# Side-chain replacements in an Fv directed at holo-[acyl-carrier-protein] synthase

A largely helical protein surface poses a mixed chemical problem when exposed aliphatic side chains lie among amides, hydroxyls and charges. A binder has to cover the nonpolar groups while making up for the water it strips from their polar neighbours. The site considered here belongs to holo-[acyl-carrier-protein] synthase from Orientia tsutsugamushi, and the binder is an antibody Fv. All structures and binding effects are model predictions, and experiments might show otherwise.

Target sequence: MIYGIGTDIIHIPRIEQLINKYSTKFINRILGKNEITIYQSLSIKQQTNFVAKRFAGKESVAKAIGTGITSSLLLRDIEILNNNLGKPIVYIPNAAKILLNNIKLTEYKIDISLSDDYPLAIAFTVISASI

Starting Fv: VH: QVQLVQSGAEVKKPGSSVKVSCKASGYDADKAIISWVRQAPGQGLEYLGIIAFRVDYTNYNEKFKGRVTITADKSTSTAYMELSSLRSEDTAVYYCARNPRDGIEPGYLMAVWGQGTMVTVSS VL: DVVMTQSPLSLPVTLGQPASISCRSSQSLLYSNGNNYLYWFQQRPGQSPRRLIYKASDRDSGVPDRFSGSGSGTDFTLKISRVEAEDVGVYYCMQLLDDPYTFGQGTKLEIK

Co-folded model of the target and the binder:
């Protein structure tokens, strides 16, 4: 059963402008600790696409949960990492897990797809559950 | 004080593989971002790839993709670089280098270097 | 790949005199944030490389102030105001703007 879906489209040059204007302050708002480590290992050109895809990805996750980004679900609290095959894997904070549990979603899976073709980045998230 | 200690010199035959280790000692090894660079005798420096310990993230120079494998063992704070299908032109000193202890800018990569590992490929 | 070209490849210098090393990139290293992602390394004989300069002009911790970097876009210079005996070695520029990271071919600094 599909509990929710979320999608988001981001204009990559707008992310670049935000990074250039706010630097580490913007990065710390968007990325979690593990994502910052990946960001630090990327070339300068790769960094903008990475942040744009993570921004779109986290917005899509929050939409699929049903709350959007809130004071209790910040962008940096959602992490999107890759497995050994390069597949993106979503990690949500405990507050979001509690919210899903409170609506009786105890067995769920979060799947995400990310793509970019300059100047756009897109994300799509599906939350599926066996109720 | 951050130090990188690499494994000893190796002599290999063409077609075999080599695995070089790079142990990070000192504070906050889990934040290490380790780059691998080689230098053939009398030649310049060539980038091979990178690993971030915290998340086991790797990226490779496309020139070496398929022959190079970079891994990490977080319990021993050690990165490994394995190069397969060795040829005589792979004879080089292999270096590991890491980011400094602080800073989030990628411009701080390769701040601390290991002592180098000589790999000689000969029949 | 971004090609990095250094000149001269060999630089004999008299002790106490200035030295200048040029590095040219095949693409601009000036990013939209105003930073140039060009780095300088020193390799003394028999030693590992040591980072001297990051972002074209910023000295690393512990690097003597006689070393300075300048330039922007495609043309960069490393200067040593007064060469000392310990400065003997090979100097490399490197770019971190685009993957893969690439190095210049090196400049061997020697004392006359």
């Amino acid at each position: 059963m599909i509990y929710g879906i979320g999608t988001d489209i981001i204009h990559i040059p707008r992310i670049e402008q935000l990074i250039n204007k706010y630097s580490t302050k913007f990065i710390n708002r968007i990325l979690g600790k593990n994502e910052i480590t990946i960001y630090q290992s990327l070339s300068i050109k790769q960094q903008t696409n990475f942040v744009a895809k993570r921004f779109a990805g986290k917005e899509s996750v929050a939409k699929a949960i049903g709350t959007g980004i809130t004071s209790s679900l910040l962008l940096r609290d959602i992490e999107i990492l890759n497995n050994n095959l390069g597949k993106p894997i979503v990690y949500i904070p405990n507050a979001a897990k509690i919210l899903l549990n409170n609506i009786k979603l105890t067995e769920y899976k979060i799947d995400i797809s990310l793509s970019d073709d300059y100047p756009l980045a897109i994300a799509f998230t599906v939350i599926s559950a066996s109720i | 004080q951050v130090q990188l200690v690499q494994s000893g010199a190796e002599v290999k035959k063409p077609g075999s593989s080599v695995k070089v280790s790079c142990k990070a000692s000192g504070y906050d090894a889990d934040k290490a971002i380790i780059s691998w660079v080689r230098q053939a005798p009398g030649q310049g420096l060539e980038y091979l790839g990178i690993i971030a310990f915290r998340v086991d993230y790797t990226n490779y120079n496309e020139k070496f993709k398929g022959r190079v494998t970079i891994t990490a063992d977080k319990s021993t704070s050690t990165a490994y670089m394995e190069l397969s299908s060795l040829r005589s032109e792979d004879t080089a000193v292999y270096y590991c280098a890491r980011n400094p202890r602080d800073g989030i800018e990628p411009g701080y990569l390769m701040a601390v270097w290991g002592q180098g590992t000589m790999v000689t490929v000969s029949s | 790949d971004v090609v990095m070209t250094q000149s001269p490849l060999s630089l004999p210098v008299t002790l106490g005199q200035p030295a200048s090393i040029s590095c040219r990139s095949s693409q601009s290293l000036l990013y939209s944030n105003g930073n140039n992602y060009l780095y300088w390394f020193q390799q003394r004989p028999g030693q590992s490389p040591r980072r001297l300069i990051y972002k074209a002009s910023d000295r690393d911790s512990g690097v003597p102030d006689r070393f300075s970097g300048s330039g922007s876009g495609t043309d960069f210079t490393l200067k040593i105001s007064r060469v000392e005996a310990e400065d003997v070695g090979v100097y490399y520029c490197m770019q971190l703007l685009d993957d893969p990271y690439t190095f210049g071919q090196g400049t061997k600094l020697e004392i006359k």

Binder residues are marked HC (heavy chain) or LC (light chain), and unmarked residues belong to the target. Numbering is sequential along each chain and follows no antibody scheme. Each variant is made from, and compared with, the parent, meaning the best design so far.

In the starting complex, CDR-H2 lies along target Lys33 to Leu42, and CDR-H3 reaches Thr24 and Gln40. CDR-L1 faces Glu16 and Asn20, while CDR-L3 pairs with the backbone of Ile44 and Lys45.

## CDR-L3 and CDR-H2 along the target helices

The first variant is HC Arg54His + LC Leu97Tyr. HC Arg54 rests against target Lys33, Asn34 and Thr37, while LC Leu97 meets Ile44 and Lys45 through packing and backbone hydrogen bonds. Carrying these replacements, the modelled complex appears about as stable as the parent's, and neither is kept. The histidine contacts only Thr37 but hydrogen bonds to it. The tyrosine still covers Ile44 and keeps the backbone bond to Lys45, suggesting that a ring can stand in for leucine.

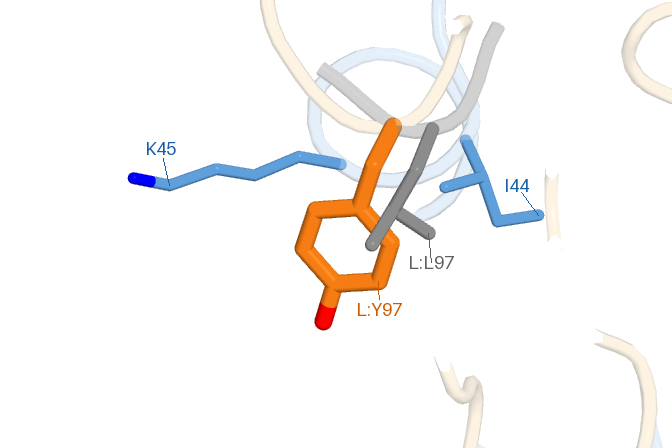
LC Leu97Tyr beside target Ile44 and Lys45, with the old side chain gray, the new one orange and target residues blue. Here and below, any dashes link polar atoms that lie close in one sampled model; the text follows the consensus of the predictions, so the two can differ.

LC Tyr37Val + LC Tyr101Leu replaces two rings, the first touching Ile44 and the second hydrogen bonding to the backbone of Ser41 and Ser43. Our model suggests that the pair has little effect on recognition of the target, so the parent stays. Valine still reaches Ile44, but leucine only grazes Ser43. HC Tyr108 may compensate, since it gains contact with Gln40 and Ile44 and bonds to the Leu42 backbone.

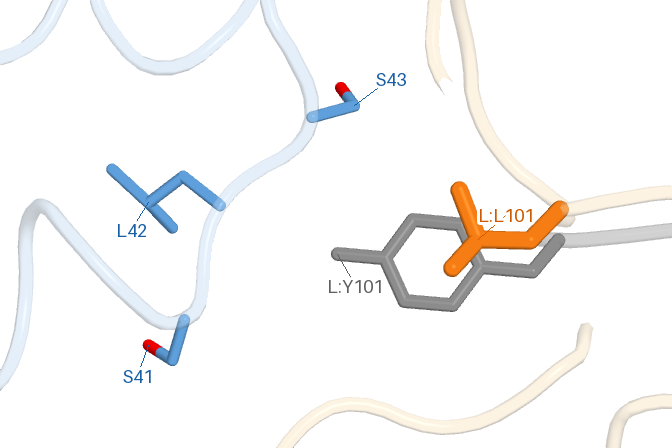
LC Tyr101Leu with target Ser41, Leu42 and Ser43.

In HC Tyr57Phe + LC Asp98Glu, the original tyrosine lies over Ile38, Ser41 and Leu42, and the aspartate forms a salt bridge with Lys45. The main point is that the predicted interaction is essentially unchanged, and the variant is set aside. Both new residues reproduce the old contacts, which suggests that the hydroxyl is dispensable and that the flexible lysine accepts either acid.

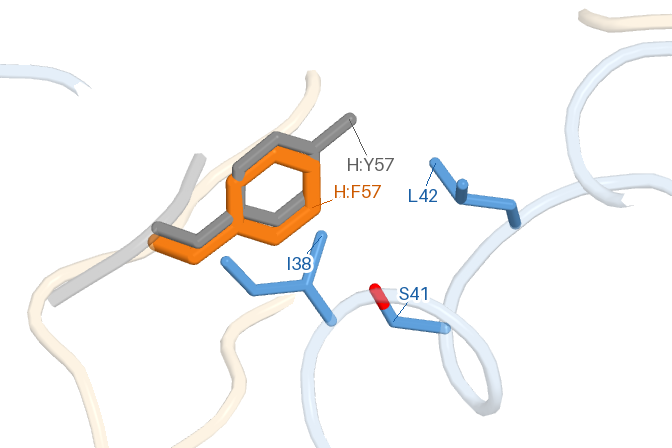
HC Tyr57Phe with target Ile38, Ser41 and Leu42.

HC Ile33Thr + LC Leu97Asp + LC Tyr101Ile alters a CDR-H1 contact with Gln40 and Ser41, the leucine on Ile44 and Lys45, and the tyrosine bonded to Ser41 and Ser43. Relative to the parent, this Fv is predicted to be a poorer binder and is dropped. Threonine loses Gln40, and isoleucine makes no lasting contact. Aspartate gains a salt bridge to Lys45 but loses the backbone bond to Ile44. Placing a carboxylate against nonpolar Ile44 may cost more than the bridge returns, although the three effects cannot be separated.

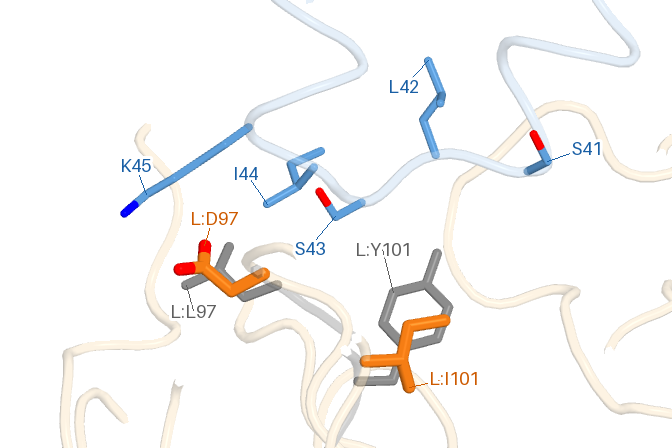
LC Leu97Asp + LC Tyr101Ile with target Ser41 through Lys45.

HC Tyr57His + HC Arg101Thr changes the ring over Ile38, Ser41 and Leu42, together with a CDR-H3 arginine that has no persistent target contact. Here the replacements slightly raise predicted binding, and the variant becomes the parent. Histidine touches only Ile38, threonine stays off the target, and LC Tyr101 loses its bond to Ser41. These reduced contacts do not explain the gain.

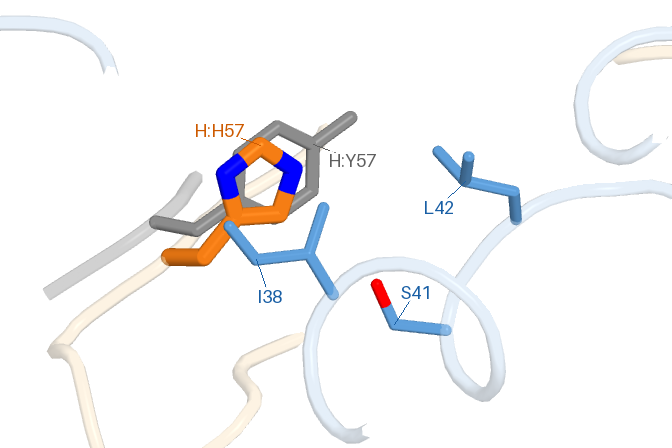
HC Tyr57His with target Ile38, Ser41 and Leu42.

LC Ser32Leu + LC Leu97Trp replaces a serine hydrogen bonded to Glu16 and Asn20 and the leucine against Ile44 and Lys45. Against the target, the variant is computed to perform on par with the parent, which is retained. The new leucine touches Glu16 without bonding, while tryptophan preserves the Ile44 packing and Lys45 backbone bond. New hydrogen bonds from LC Asp99 to Gln46 and LC Tyr101 to Ser41 may offset the losses in CDR-L1.

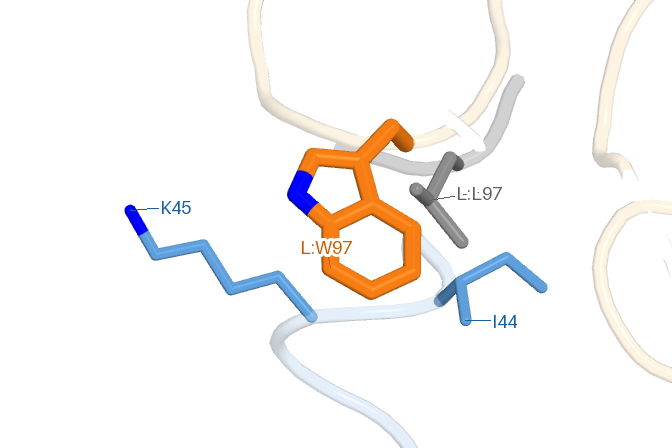
LC Leu97Trp with target Ile44 and Lys45.

HC Val55His + HC His57Met + LC Leu97Ser involves both chains. The valine contacts Asn34 and Ile38, the histidine Ile38, and the leucine Ile44 and Lys45. With these replacements, the modelled complex appears far less stable than the parent's, and they are discarded. No reliable binding geometry emerges, so contacts cannot be assigned. Crowding at HC position 55 and loss of nonpolar cover for Ile44 are both possible causes.

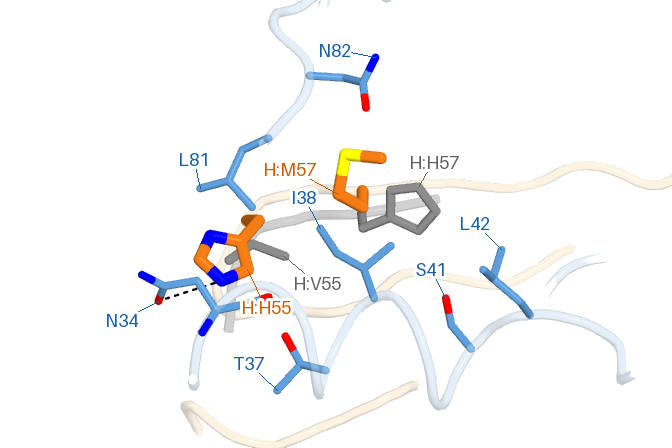
HC Val55His + HC His57Met with target residues including Asn34, Thr37, Ile38, Ser41 and Leu42.

## The light-chain loops and their heavy-chain neighbours

LC Asp58Glu + LC Leu96Ser + LC Asp99Ser acts at the margin of the interface. LC Asp58, in CDR-L2, has no sustained target contact, LC Leu96 brushes Ser43 and Ile44, and LC Asp99 brushes Ser43 and Gln46. Our model suggests that the combination enhances recognition of the target, and all three replacements pass into the parent. The contacts are essentially unchanged and offer no explanation. Small polar residues might let CDR-L3 settle more easily against the target backbone, but no single replacement can be credited.

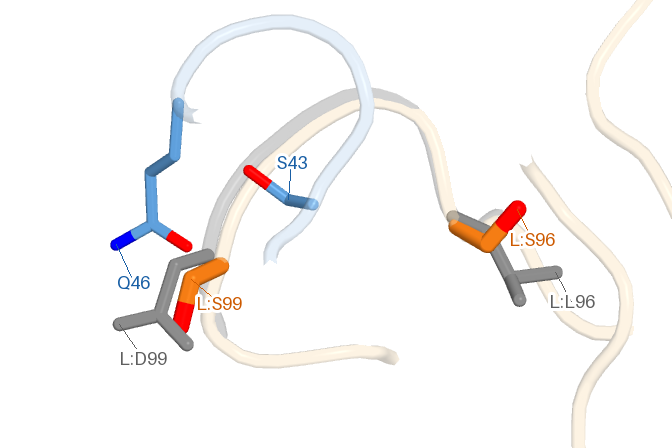
LC Leu96Ser + LC Asp99Ser with target Ser43 and Gln46.

In HC Ala52His + LC Ser32Leu + LC Tyr37Met, the original alanine sits against Thr37, the serine bonds to Glu16 and Asn20, and the tyrosine touches Ile44. The central finding is a greatly weakened predicted interaction, so the parent stands. The model cannot place this Fv with confidence. Since LC Ser32Leu and a valine at LC position 37 are tolerated in other variants, a clash between the bulky histidine and Thr37 is a plausible but unproven cause.

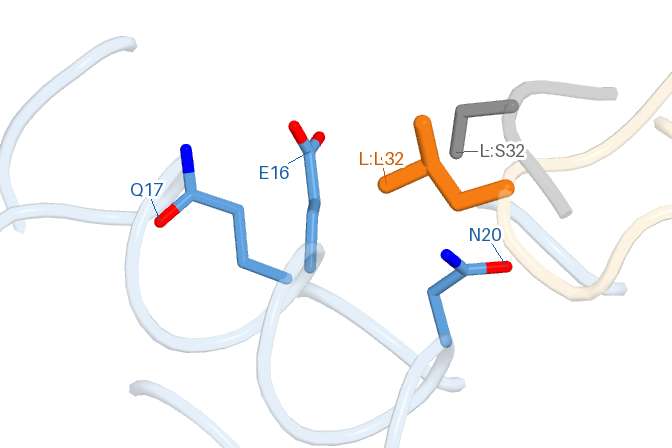
LC Ser32Leu with target Glu16, Gln17 and Asn20.

HC Pro106Phe + LC Gln27Glu + LC Tyr37Leu replaces a proline that skims Tyr39, Ile44 and Gln47, a glutamine just reaching Lys45, and the tyrosine on Ile44. Relative to the parent, these changes make the Fv a poorer predicted binder and are not adopted. Phenylalanine spreads over Thr24, Ile27, Ile36, Tyr39 and Gln40, glutamate forms a salt bridge with Lys45, and leucine retains Ile44. However, HC Ile104 loses Thr24 and Ile27, and HC Gly103 loses its backbone bond to Gln40. The ring may therefore displace its own loop, trading away existing contacts for new ones.

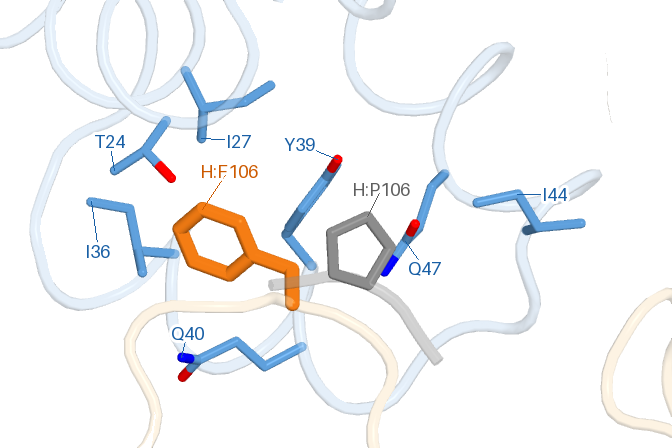
HC Pro106Phe with target Thr24, Ile27, Ile36, Tyr39, Gln40, Ile44 and Gln47.

LC Gln27Tyr + LC Ser96Val + LC Asp98His changes the glutamine near Lys45, the serine lightly touching Ser43 and Ile44, and the aspartate paired with Lys45. Here the replacements lower predicted binding, and the parent is kept. Tyrosine finds no stable partner, valine remains marginal, and histidine touches Lys45 without a salt bridge. Loss of that charge pair is a likely contributor, though hydrogen bonds from LC Ser32 to Glu16 and LC Leu97 to Ile44 also disappear.

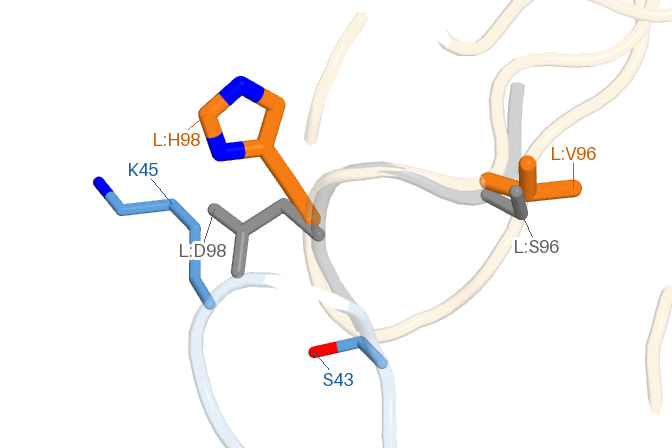
LC Asp98His + LC Ser96Val with target Ser43 and Lys45.

LC Tyr37Leu + LC Leu97Asp + LC Ser99Gln replaces two residues lying against Ile44 and a serine at the edge of Ser43 and Gln46. Against the target, this variant is predicted to perform far worse than the parent and is discarded. There is no dependable bound structure to inspect. Both variants bearing LC Leu97Asp fare poorly, as do both bearing LC Tyr37Leu, which may reflect disturbed packing around Ile44.

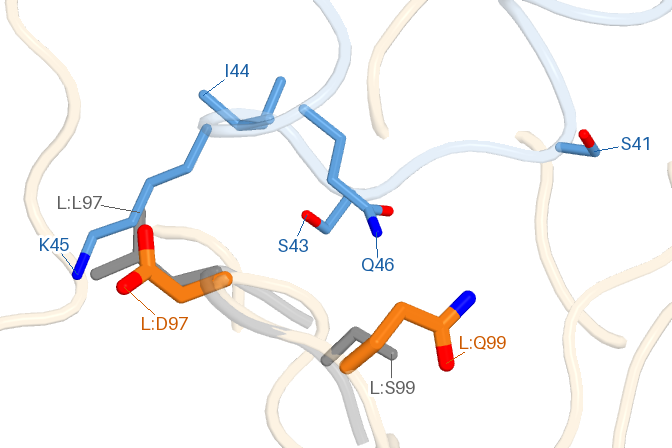
LC Leu97Asp + LC Ser99Gln with target Ser41, Ser43, Ile44, Lys45 and Gln46.

## The charged residues and the Ile38 patch

In HC Asp56Asn + HC Ala111Asp + LC Asp98Glu, neither original HC residue steadily contacts the target, while LC Asp98 pairs with Lys45. Carrying these replacements, the modelled complex appears slightly more stable, and the variant becomes the parent. Glutamate keeps the salt bridge, the new HC residues remain out of contact, and LC Tyr101 loses its bond to Ser43. The contacts do not account for the gain. Because LC Asp98Glu also occurs in a neutral variant, an indirect effect of the HC replacements is possible.

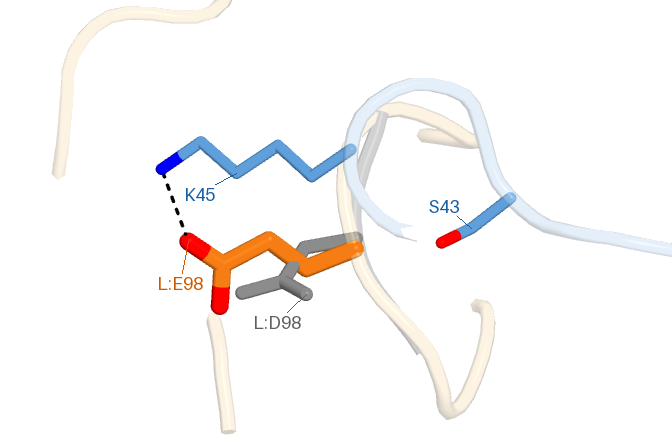
LC Asp98Glu with target Ser43 and Lys45.

HC Ile33Ser + HC His57Trp + LC Ser96Phe changes the isoleucine against Gln40 and Ser41, the histidine on Ile38, and a serine whose backbone now bonds to that of Ile44. Our model suggests that recognition is about the same, and the variant is not carried forward. The new serine hydrogen bonds to Ser41, tryptophan covers Ile38, Ser41 and Leu42, and phenylalanine meets Ser43 and Ile44. These additions may be cancelled by nearby losses, as HC Ala52 leaves Thr37 and HC Arg54 leaves Asn34.

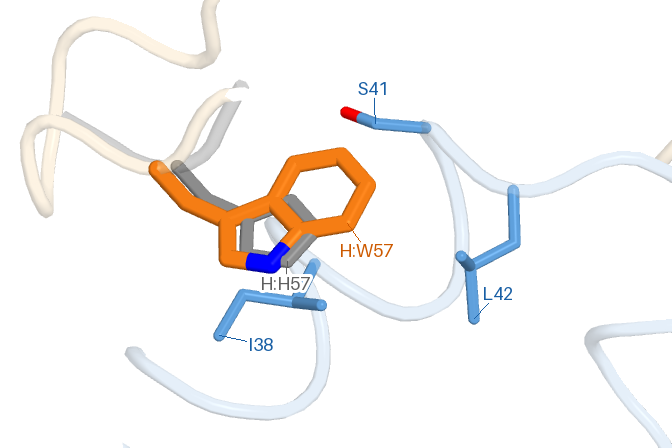
HC His57Trp with target Ile38, Ser41 and Leu42.

HC Ile104Leu + LC Tyr31Arg + LC Tyr101Ser spans three loops. HC Ile104 lies on Thr24, Ile27 and Tyr39, LC Tyr31 bonds to Glu16 and Thr48 while covering Ile44, and LC Tyr101 touches Ser43. The result to note is a slightly weaker predicted interaction, which leaves the parent in place. Arginine forms a salt bridge with Glu16 and retains Thr48 and Ile44. Leucine, however, keeps only Thr24, adding a backbone bond to it, and serine loses Ser43. The lost packing may narrowly outweigh the new charge pair.

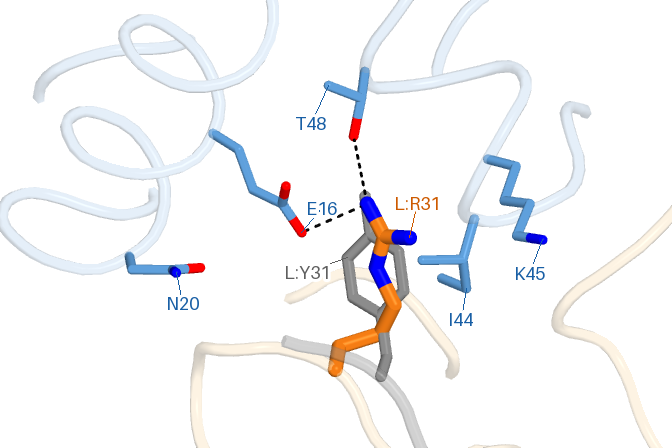
LC Tyr31Arg with target Glu16, Asn20, Ile44, Lys45 and Thr48.

## The assembled interface

The best design overall carries HC Asp56Asn + HC Tyr57His + HC Arg101Thr + HC Ala111Asp + LC Asp58Glu + LC Leu96Ser + LC Asp98Glu + LC Asp99Ser. It is predicted to bind far better than the starting Fv, with moderate confidence in the modelled interface.

Final Fv: VH: QVQLVQSGAEVKKPGSSVKVSCKASGYDADKAIISWVRQAPGQGLEYLGIIAFRVNHTNYNEKFKGRVTITADKSTSTAYMELSSLRSEDTAVYYCARNPTDGIEPGYLMDVWGQGTMVTVSS VL: DVVMTQSPLSLPVTLGQPASISCRSSQSLLYSNGNNYLYWFQQRPGQSPRRLIYKASERDSGVPDRFSGSGSGTDFTLKISRVEAEDVGVYYCMQSLESPYTFGQGTKLEIK

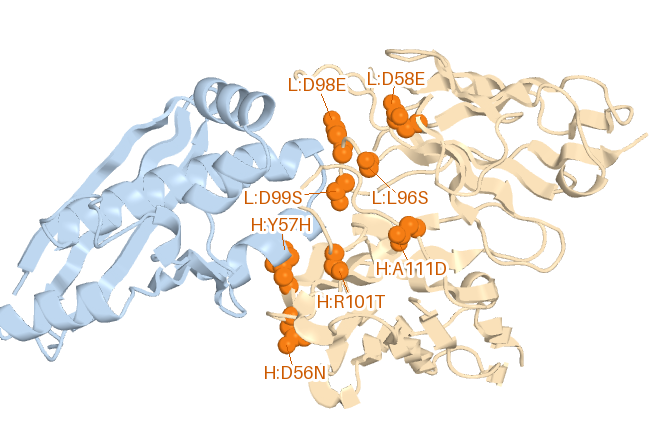
The whole final complex, with the target pale blue, the binder pale orange and side chains that differ from the start as orange spheres.

The predictions favor a binder that surrounds target Ile44 with nonpolar surface from LC Tyr31, LC Tyr37, LC Leu97 and HC Pro106, while the CDR-L3 backbone pairs with Ile44 and Lys45. LC position 97 accepts leucine or a large aromatic residue, and LC position 98 is best served by either acid facing Lys45. Serines suit the flanking LC positions 96 and 99. LC Tyr31 and LC Ser32 supply hydrogen bonds to Glu16, although these appear replaceable.

On the heavy chain, the favored arrangement keeps compact HC Ala52 and HC Val55 against the helix bearing Thr37 and Ile38. HC position 57 covers Ile38 with a ring, of which several sizes fit, and HC Ile104 spans Thr24, Ile27 and Tyr39.

Because every variant combines replacements, the cautions are inferences. The predictions argue against aspartate or serine at LC position 97, loss of the acid at LC position 98, leucine or methionine at LC position 37, and bulky rings at HC positions 52, 55 and 106. An extra salt bridge or a larger side chain is not expected to help when it costs existing packing or backbone hydrogen bonds.